The target is a DUF3553 domain-containing protein from a Deltaproteobacteria bacterium. Its binding site combines hydrophobic strand residues, a short helical stretch and acidic loops.

Target sequence: MLDRSLGGIRCLTVRRIAHHGGYLPGKLGGTIRYTTENLGRTLVRVDFDSGESLMVLPDDVILDADPEHNVGDGA

Starting antibody Fv: VH: QVQLVQSGAEVKKPGSSVKVSCKASGGTFTDYRYHWVRQAPGQGLEWIGRIVPENGKTNYNQKFKGRATITADKSTSTAYMELSSLRSEDTAVYYCARGKLSIPKLLDYWGQGTLVTVSS VL: QIQLTQSPSSLSASVGDRVTITCSASSSVRLMYWYQQKPGKAPKAWIYYTPLLESGVPSRFSGSGSGTDYTLTISSLQPEDFATYYCQQYSKGTWTFGGGTKVEIK

Predicted starting complex, target first:
């Protein structure tokens, strides 16, 4: 079951994110395509600006970041 | 264990001021943002403002600008909200709340609330 | 400053009912947050980033919407769900809350 209510929302990785094909750097931008539930866990499909399209955990990304409201910089 | 512990209830006369404290424990105080939200009896939640303790920067609900002053003391890990020129309409429970690091617009921990009663 | 109008202000429902609460913004917002509050207690963070549930929130809760119109839905109301629910948004350095929707037992 895919939920597209976050479709088109921009996000940033909050840290270096390991995945099957390597890693994504922190602060990498992406566009959310949908969210889904799998085995009781929420997953987020993101098309990253680096070219990868990956499923990540909600805690791997921050959606409405700005300098006053980011982790570690003044949110 | 995250805790936000607020000062006790206050009874105030119209025209006076009140200062409520919020002592934070659990985590590094300066990493977080602290908010003040009030709730009049039987009413909804109303955001007053927020402080960034690291540098003292504040944002206020325009309704309270000029009457509310939010401060933080890094040495005691305590946030404060002072409201001046009190009126009966200011009778409310005043909450402090902490922004969540990974979801910065979400208020995930709240103090127990401080009842401020303004009556003549 | 964006105003959030919740509808209805209160409702009565039976255990097992499907409940839908709406939150309408005076202008477009990107993301909606929801809180549950029980009498005598501080609010609890419940739903964030529009559809995402906080840890420990039962899967019978869902959030949806975009632009000016947002909803919180409870698919099958349980006794522990009787509470007041508040929507919240952020824009341009300002947090605002809706007026709340009280869900009561019929």
């Amino acid at each position: 079951m895919l939920d597209r209510s976050l479709g088109g929302i921009r996000c940033l990785t909050v840290r270096r994110i390991a995945h099957h094909g390597g890693y994504l750097p922190g602060k990498l931008g992406g566009t959310i395509r949908y969210t889904t539930e799998n085995l009781g866990r929420t997953l987020v499909r993101v098309d990253f600006d680096s070219g990868e399209s990956l499923m990540v955990l909600p805690d791997d990304v921050i959606l409405d970041a700005d300098p006053e409201h980011n982790v570690g910089d003044g949110a | 264990q995250v805790q936000l512990v607020q000062s006790g209830a206050e009874v105030k006369k119209p025209g006076s001021s009140v200062k409520v404290s919020c002592k934070a424990s659990g985590g590094t105080f300066t990493d977080y943002r602290y908010h003040w939200v009030r709730q009049a009896p039987g009413q909804g939640l109303e955001w007053i403002g927020r402080i960034v303790p690291e540098n003292g920067k504040t944002n206020y609900n325009q309704k309270f600008k000029g009457r509310a002053t939010i401060t933080a003391d890094k040495s005691t890990s305590t946030a404060y909200m002072e409201l001046s020129s009190l009126r009966s309409e200011d009778t409310a429970v005043y909450y402090c709340a902490r922004g969540k690091l990974s979801i910065p617009k979400l208020l995930d921990y709240w103090g127990q609330g401080t009842l401020v009663t303004v009556s003549s | 400053q964006i105003q959030l109008t919740q509808s209805p202000s209160s409702l009565s429902a039976s255990v097992g009912d499907r409940v839908t609460i709406t939150c309408s913004a005076s202008s477009s917002v990107r993301l909606m947050y929801w809180y549950q509050q029980k009498p005598g207690k501080a609010p609890k963070a419940w739903i964030y980033y529009t559809p995402l549930l906080e840890s420990g929130v039962p899967s019978r809760f869902s959030g949806s919407g975009s632009g000016t119109d947002y909803t919180l839905t409870i698919s099958s109301l349980q006794p522990e769900d009787f509470a007041t629910y508040y929507c919240q948004q952020y824009s341009k350095g300002t947090w605002t809350f809706g007026g709340g929707t009280k869900v009561e037992i019929k």

Every structure and binding outcome here is computed, not measured. Numbering runs sequentially along each chain. Binder residues are marked heavy or light, and unmarked residues are the target's. Each trial modifies the working design, the best so far, beginning with this Fv.

## Trial 1: heavy 105, light 90

Swapping K to D at heavy position 105 and Y to F at light position 90 yields a much looser predicted binder. Light Y90, in CDR-L3, hydrogen bonds to D66 and H69, and phenylalanine lacks its hydroxyl. Heavy K105, in CDR-H3, grazes D64, which may repel an aspartate. The variant has no reliable docking, so both explanations are inferences.

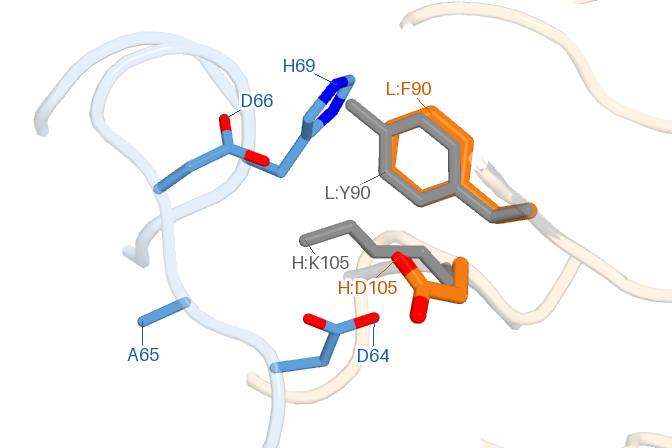
Light Y90F and heavy K105D are overlaid on the earlier pose near D64, D66 and H69, with old side chains gray, new ones orange and target residues blue. Dashes in these pictures mark polar contacts in a single prediction; the text goes by what most predictions agree on, which may be fewer bonds.

## Trial 2: heavy 104, light 30

By the model's reckoning, P to L at heavy position 104 with R to W at light position 30 binds far more weakly. Heavy P104 rests against I62 and A75, while light R30 in CDR-L1 forms a salt bridge with D64. No dependable complex emerges, but tryptophan cannot pair charges, and losing proline may relax the loop.

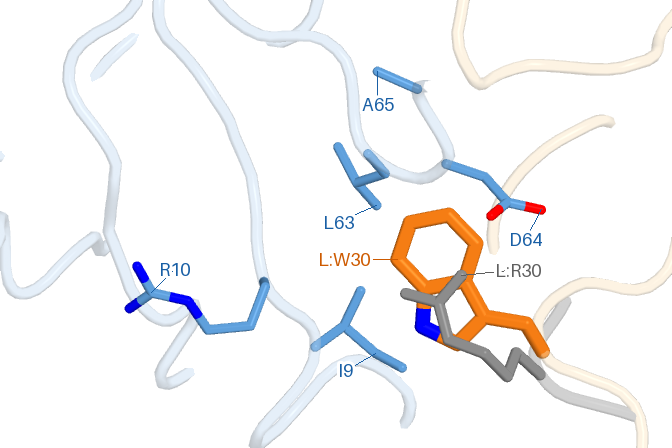
Light R30W is overlaid on the earlier pose beside I9, L63 and D64.

## Trial 3: heavy 101, light 31

The variant with L to Y at heavy position 101 and L to K at light position 31 is predicted to be a much weaker binder. Its placement is uncertain. Heavy L101 has no lasting contact to lose, whereas light L31 lies against L63 and D64, where lysine may suit the acid but not the leucine.

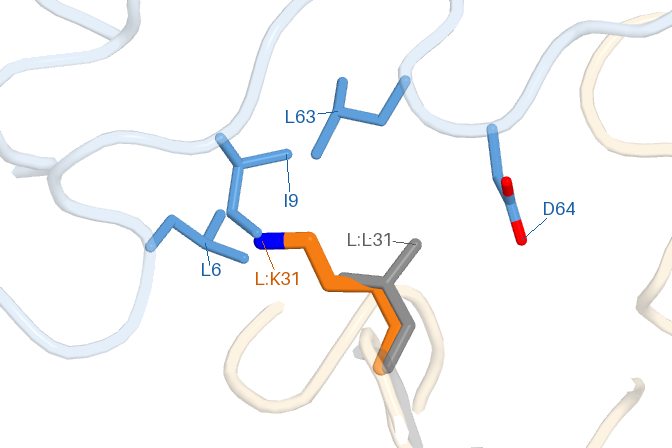
Light L31K is overlaid on the earlier pose among L6, I9, L63 and D64.

## Trial 4: light 48 and 90

Y to G at light position 48 and Y to H at light position 90 likely make binding far looser. Light Y48, a framework residue, only brushes P58, though glycine could undermine the adjoining CDR-L2. Histidine may be too short to reproduce light Y90's hydrogen bonds to D66 and H69. The docking is too uncertain to check either idea.

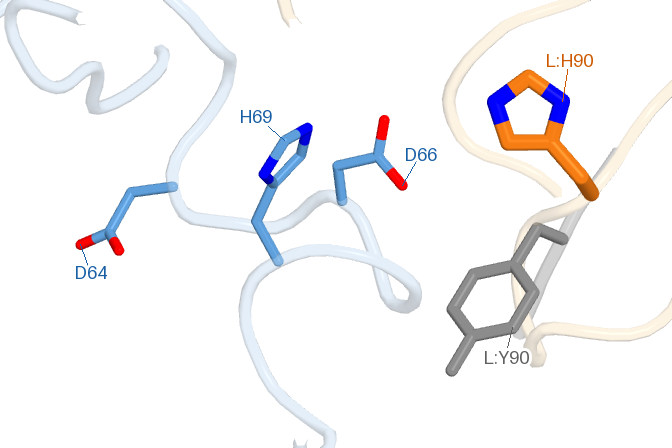
Light Y90H is shown with D64, D66 and H69.

## Trial 5: heavy 103, light 49

Swapping I to R at heavy position 103 and Y to L at light position 49 yields a much tighter predicted binder. Heavy I103 has no steady partner, but arginine reaches D59 for a salt bridge. Light L49 gives up tyrosine's hydrogen bond to the L63 backbone and nestles against both L6 and L63.

The binder shifts, pairing heavy K100 with D59 and heavy K105 with D64, while heavy S102 bonds backbone to backbone with L63. Some light chain contacts go, including light Y90's bond to H69. Better charge pairing along CDR-H3 plausibly outweighs these losses, though neither swap is tested alone. Both enter the working design.

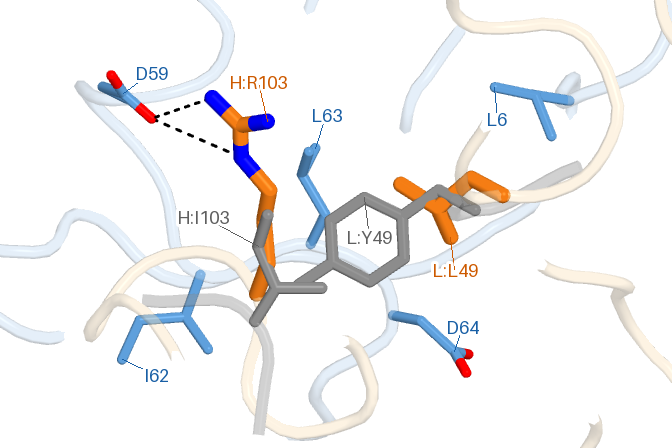
Light Y49L and heavy I103R appear with L6, D59 and L63.

## Trial 6: light 31 and 51

The model rates L to Q at light position 31 with P to A at light position 51 as far weaker than the working design. Light L31 now leans on D64, but glutamine merely skims L6 and I9. Alanine loses proline's contact with L6, and light L49 lets go of L6 too. Poorer coverage of this hydrophobic spot may explain the drop.

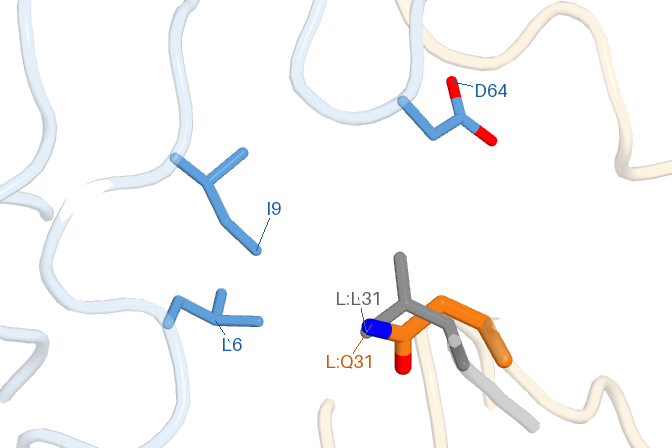
Light L31Q is shown with L6, I9 and D64.

## Trial 7: heavy 101, light 33 and 52

With L to D at heavy position 101, Y to T at light position 33 and L to H at light position 52, the variant is expected to bind much more weakly. In the working design, heavy L101 covers V14, light L52 covers L6 and T35, and light Y33 grazes D64. No convincing complex forms, perhaps because polar groups replace both leucines' nonpolar surfaces.

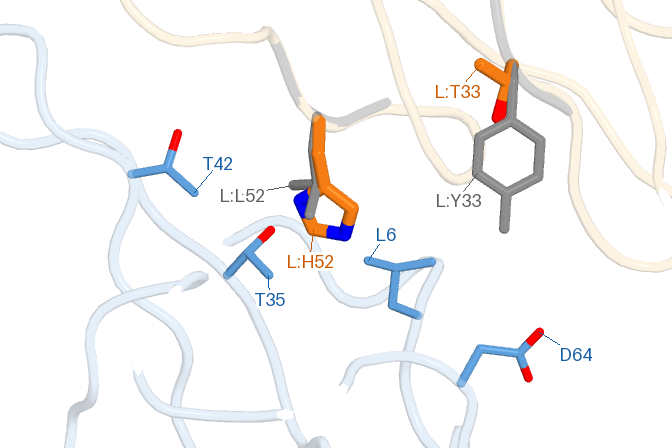
Light L52H and Y33T are overlaid on the earlier pose near L6, T35, T42 and D64.

## Trial 8: heavy 102, light 30 and 49

S to F at heavy position 102, R to T at light position 30 and L to V at light position 49 likely loosen binding greatly. The pose is unresolved. Phenylalanine cannot make heavy S102's side-chain hydrogen bond to D59, threonine cannot keep light R30's salt bridge to D64, and valine has less reach toward L6 and L63. Any of these could matter.

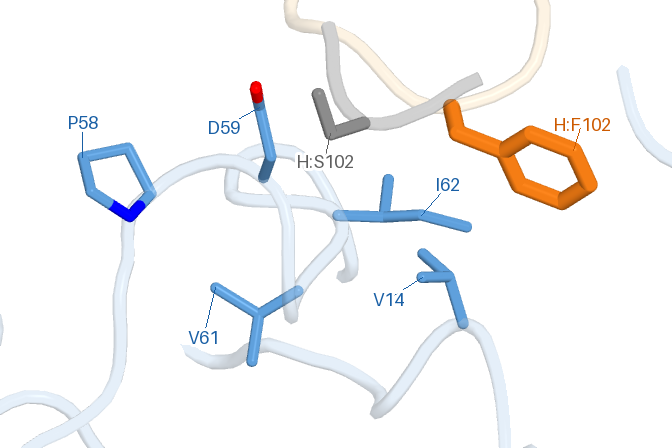
Heavy S102F appears with V14, D59 and I62.

## Trial 9: heavy 55, light 49 and 51

Swapping N to D at heavy position 55, L to Y at light position 49 and P to K at light position 51 yields a tighter predicted binder. Light K51 keeps proline's L6 contact while adding a salt bridge to D3 and a hydrogen bond to T35. Lysine's hydrocarbon stem and charged tip seem well matched to this mixed surface.

Light Y49 recovers its bond to the L63 backbone, and light L31 moves from D64 onto I9 and L63. Heavy position 55, in CDR-H2, stays unengaged. Although heavy K100's salt bridge and heavy S102's backbone bond disappear, all three swaps carry forward.

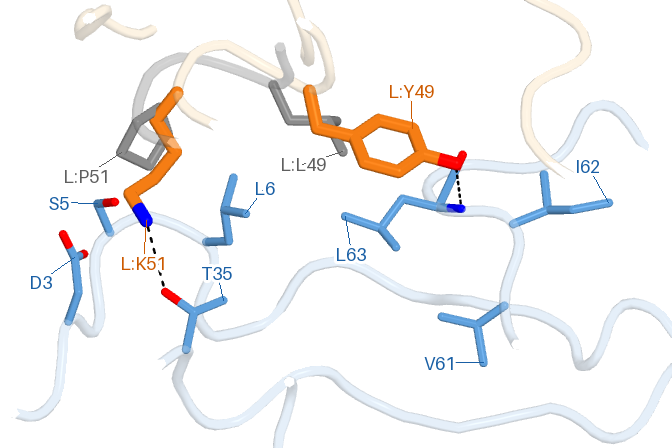
Light P51K and L49Y are shown with D3, L6, T35 and L63.

## Trial 10: heavy 101 and 105, light 90

By the model's reckoning, L to Y at heavy position 101, K to N at heavy position 105 and Y to R at light position 90 roughly match the working design. Heavy Y101 gains packing on V14 and V71 and a bond to the G72 backbone. Heavy N105 loses lysine's salt bridge to D64, while light R90 makes one and gives up tyrosine's bond to D66. Gains and losses may cancel, and the swaps are not kept.

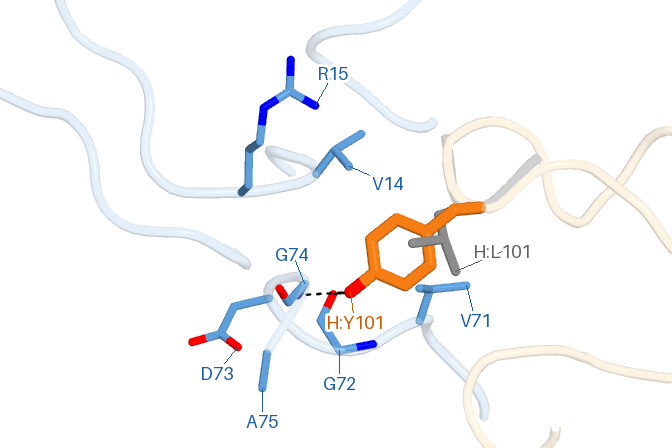
Heavy L101Y appears with V14, V71 and G72.

## Trial 11: heavy 50, 55 and 105

The heavy chain variant with R to Y at position 50, D to F at position 55 and K to H at position 105 is a much weaker binder in the prediction. The previously unengaged CDR-H2 positions only brush H69 and V71. Histidine, shorter and mostly neutral, loses heavy K105's salt bridge and hydrogen bond to D64, apparently without compensation.

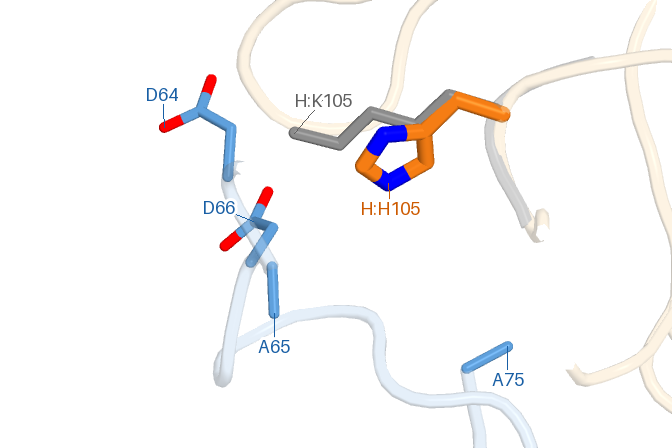
Heavy K105H is shown with D64, A65 and D66.

## Trial 12: heavy 105, light 51

K to G at heavy position 105 and K to P at light position 51 likely make a far looser binder. The salt bridges to D64 and D3 vanish, as does the bond to T35. CDR-H3 shifts toward G72 and G74, and heavy S102 leaves D59. Contacts with this glycine-rich tail seem a poor substitute.

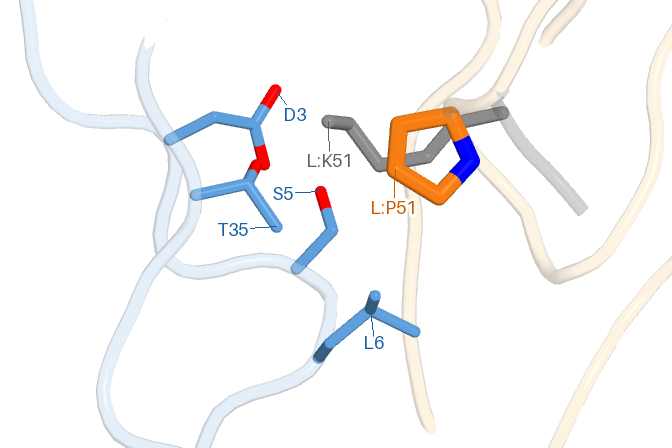
Light K51P appears with D3, L6 and T35.

## Trial 13: heavy 102, light 30 and 51

Swapping S to Q at heavy position 102, R to D at light position 30 and K to Y at light position 51 yields much looser predicted binding. No trustworthy docking results. Glutamine may crowd the spot where serine bonds to D59, aspartate may repel arginine's former partner D64, and tyrosine has no charge to offer D3.

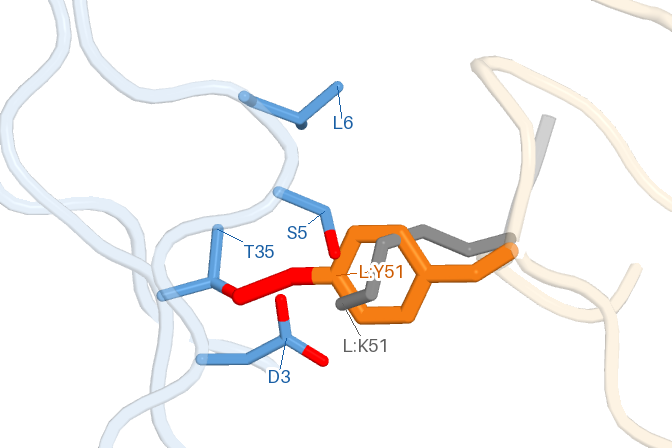
Light K51Y is shown with D3, L6 and T35.

## Trial 14: heavy 55, 59 and 104

The model finds weaker binding for heavy chain swaps D to S at position 55, N to Y at position 59 and P to G at position 104. Heavy S55 remains unengaged, and heavy Y59 gains a hydrogen bond to N70. Glycine trades proline's I62 packing for a backbone bond to A75. Heavy S102's bond to D59 and heavy K105's salt bridge also break, suggesting that proline helps hold CDR-H3 in shape.

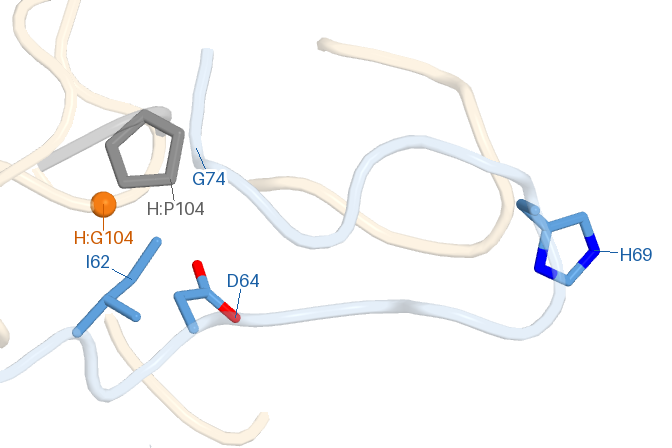
Heavy P104G appears with I62, D64, H69 and G74.

## Trial 15: heavy 52 and 58, light 49

With V to W at heavy position 52, T to N at heavy position 58 and Y to V at light position 49, the variant is computed to bind far more weakly. Neither new heavy residue holds the target. Light V49 touches L6 and L63 but loses the backbone hydrogen bond, while light L31 leaves L63 and light L52 leaves P58. Leucine behaves similarly in trial 5, so contacts do not fully explain this drop.

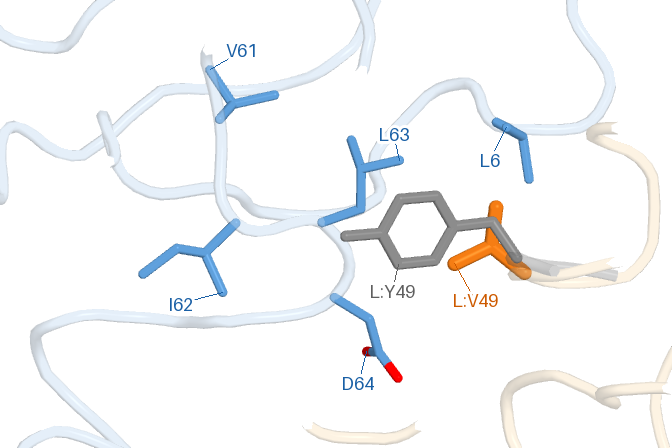
Light Y49V is shown with L6, I62 and L63.

## Trial 16: light 31, 49 and 93

Light chain swaps L to K at position 31, Y to R at position 49 and G to Y at position 93 likely loosen binding sharply. The complex is poorly defined. Charges replace light L31 and light Y49, which cover I9 and L63 between them, probably a mismatch even on an acidic target. Light G93 only skims D73, so tyrosine's effect there is unclear.

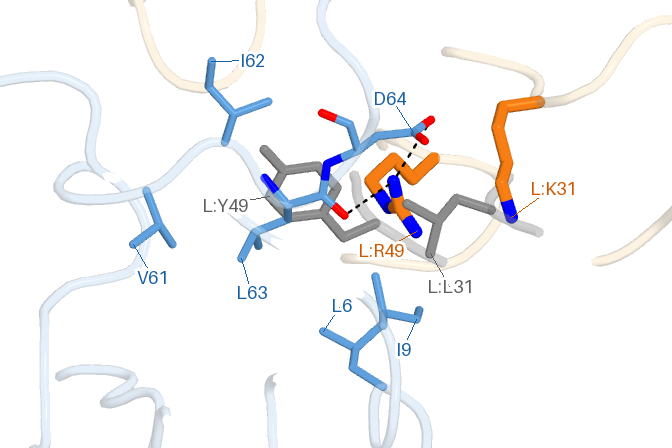
Light Y49R and L31K appear with L6, I9 and L63.

## Trial 17: heavy 105, light 30 and 90

Swapping K to Y at heavy position 105, R to K at light position 30 and Y to K at light position 90 yields a tighter predicted binder. Heavy 105 and light 30 both surrender salt bridges to D64, although light K30 still touches it. Light K90 takes over, pairing with D64 and D66 and bonding to the D64 backbone. Heavy Y105 lies across I62, A65 and D66 and bonds to the D66 backbone. The combination appears to preserve charge pairing while adding packing, and all three swaps are kept.

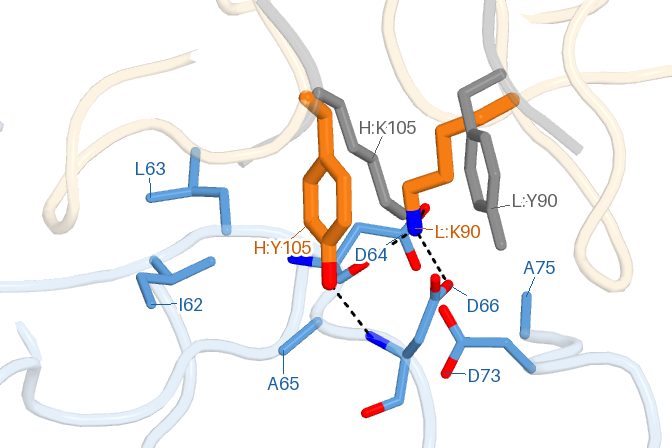
Heavy K105Y and light Y90K are shown with I62, D64, A65 and D66.

## The resulting design

The best design overall is: VH: QVQLVQSGAEVKKPGSSVKVSCKASGGTFTDYRYHWVRQAPGQGLEWIGRIVPEDGKTNYNQKFKGRATITADKSTSTAYMELSSLRSEDTAVYYCARGKLSRPYLLDYWGQGTLVTVSS VL: QIQLTQSPSSLSASVGDRVTITCSASSSVKLMYWYQQKPGKAPKAWIYYTKLLESGVPSRFSGSGSGTDYTLTISSLQPEDFATYYCQQKSKGTWTFGGGTKVEIK

It carries heavy D55, R103 and Y105 and light K30, K51 and K90, and is predicted to bind far better than the start, with a confidently modelled interface.

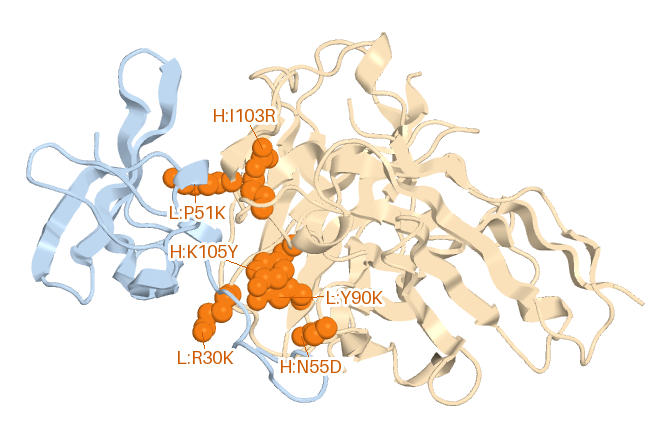
The whole final complex shows the target in pale blue, the binder in pale orange and side chains changed from the start as orange spheres.

Because swaps always come in groups, individual roles remain inferences. The predictions favor positive side chains placed at particular acids: heavy R103 at D59, light K51 at D3, light K90 at D64 and D66, and heavy R33 at D66. D64's partner can come from either chain, so heavy 105 can be aromatic when light 90 supplies the charge.

Between these pairs, they favor nonpolar or aromatic packing: light L31 on I9 and L63, light Y49 on L63 with its backbone hydrogen bond, light L52 on T42 and P58, and heavy P104 on I62. Small, polar heavy S102 suits D59.

They disfavor combinations that put charges at light 31 or 49, add bulk at heavy 102, remove the positive charge at light 30, place acids near D64, or trade central contacts for the target's tail.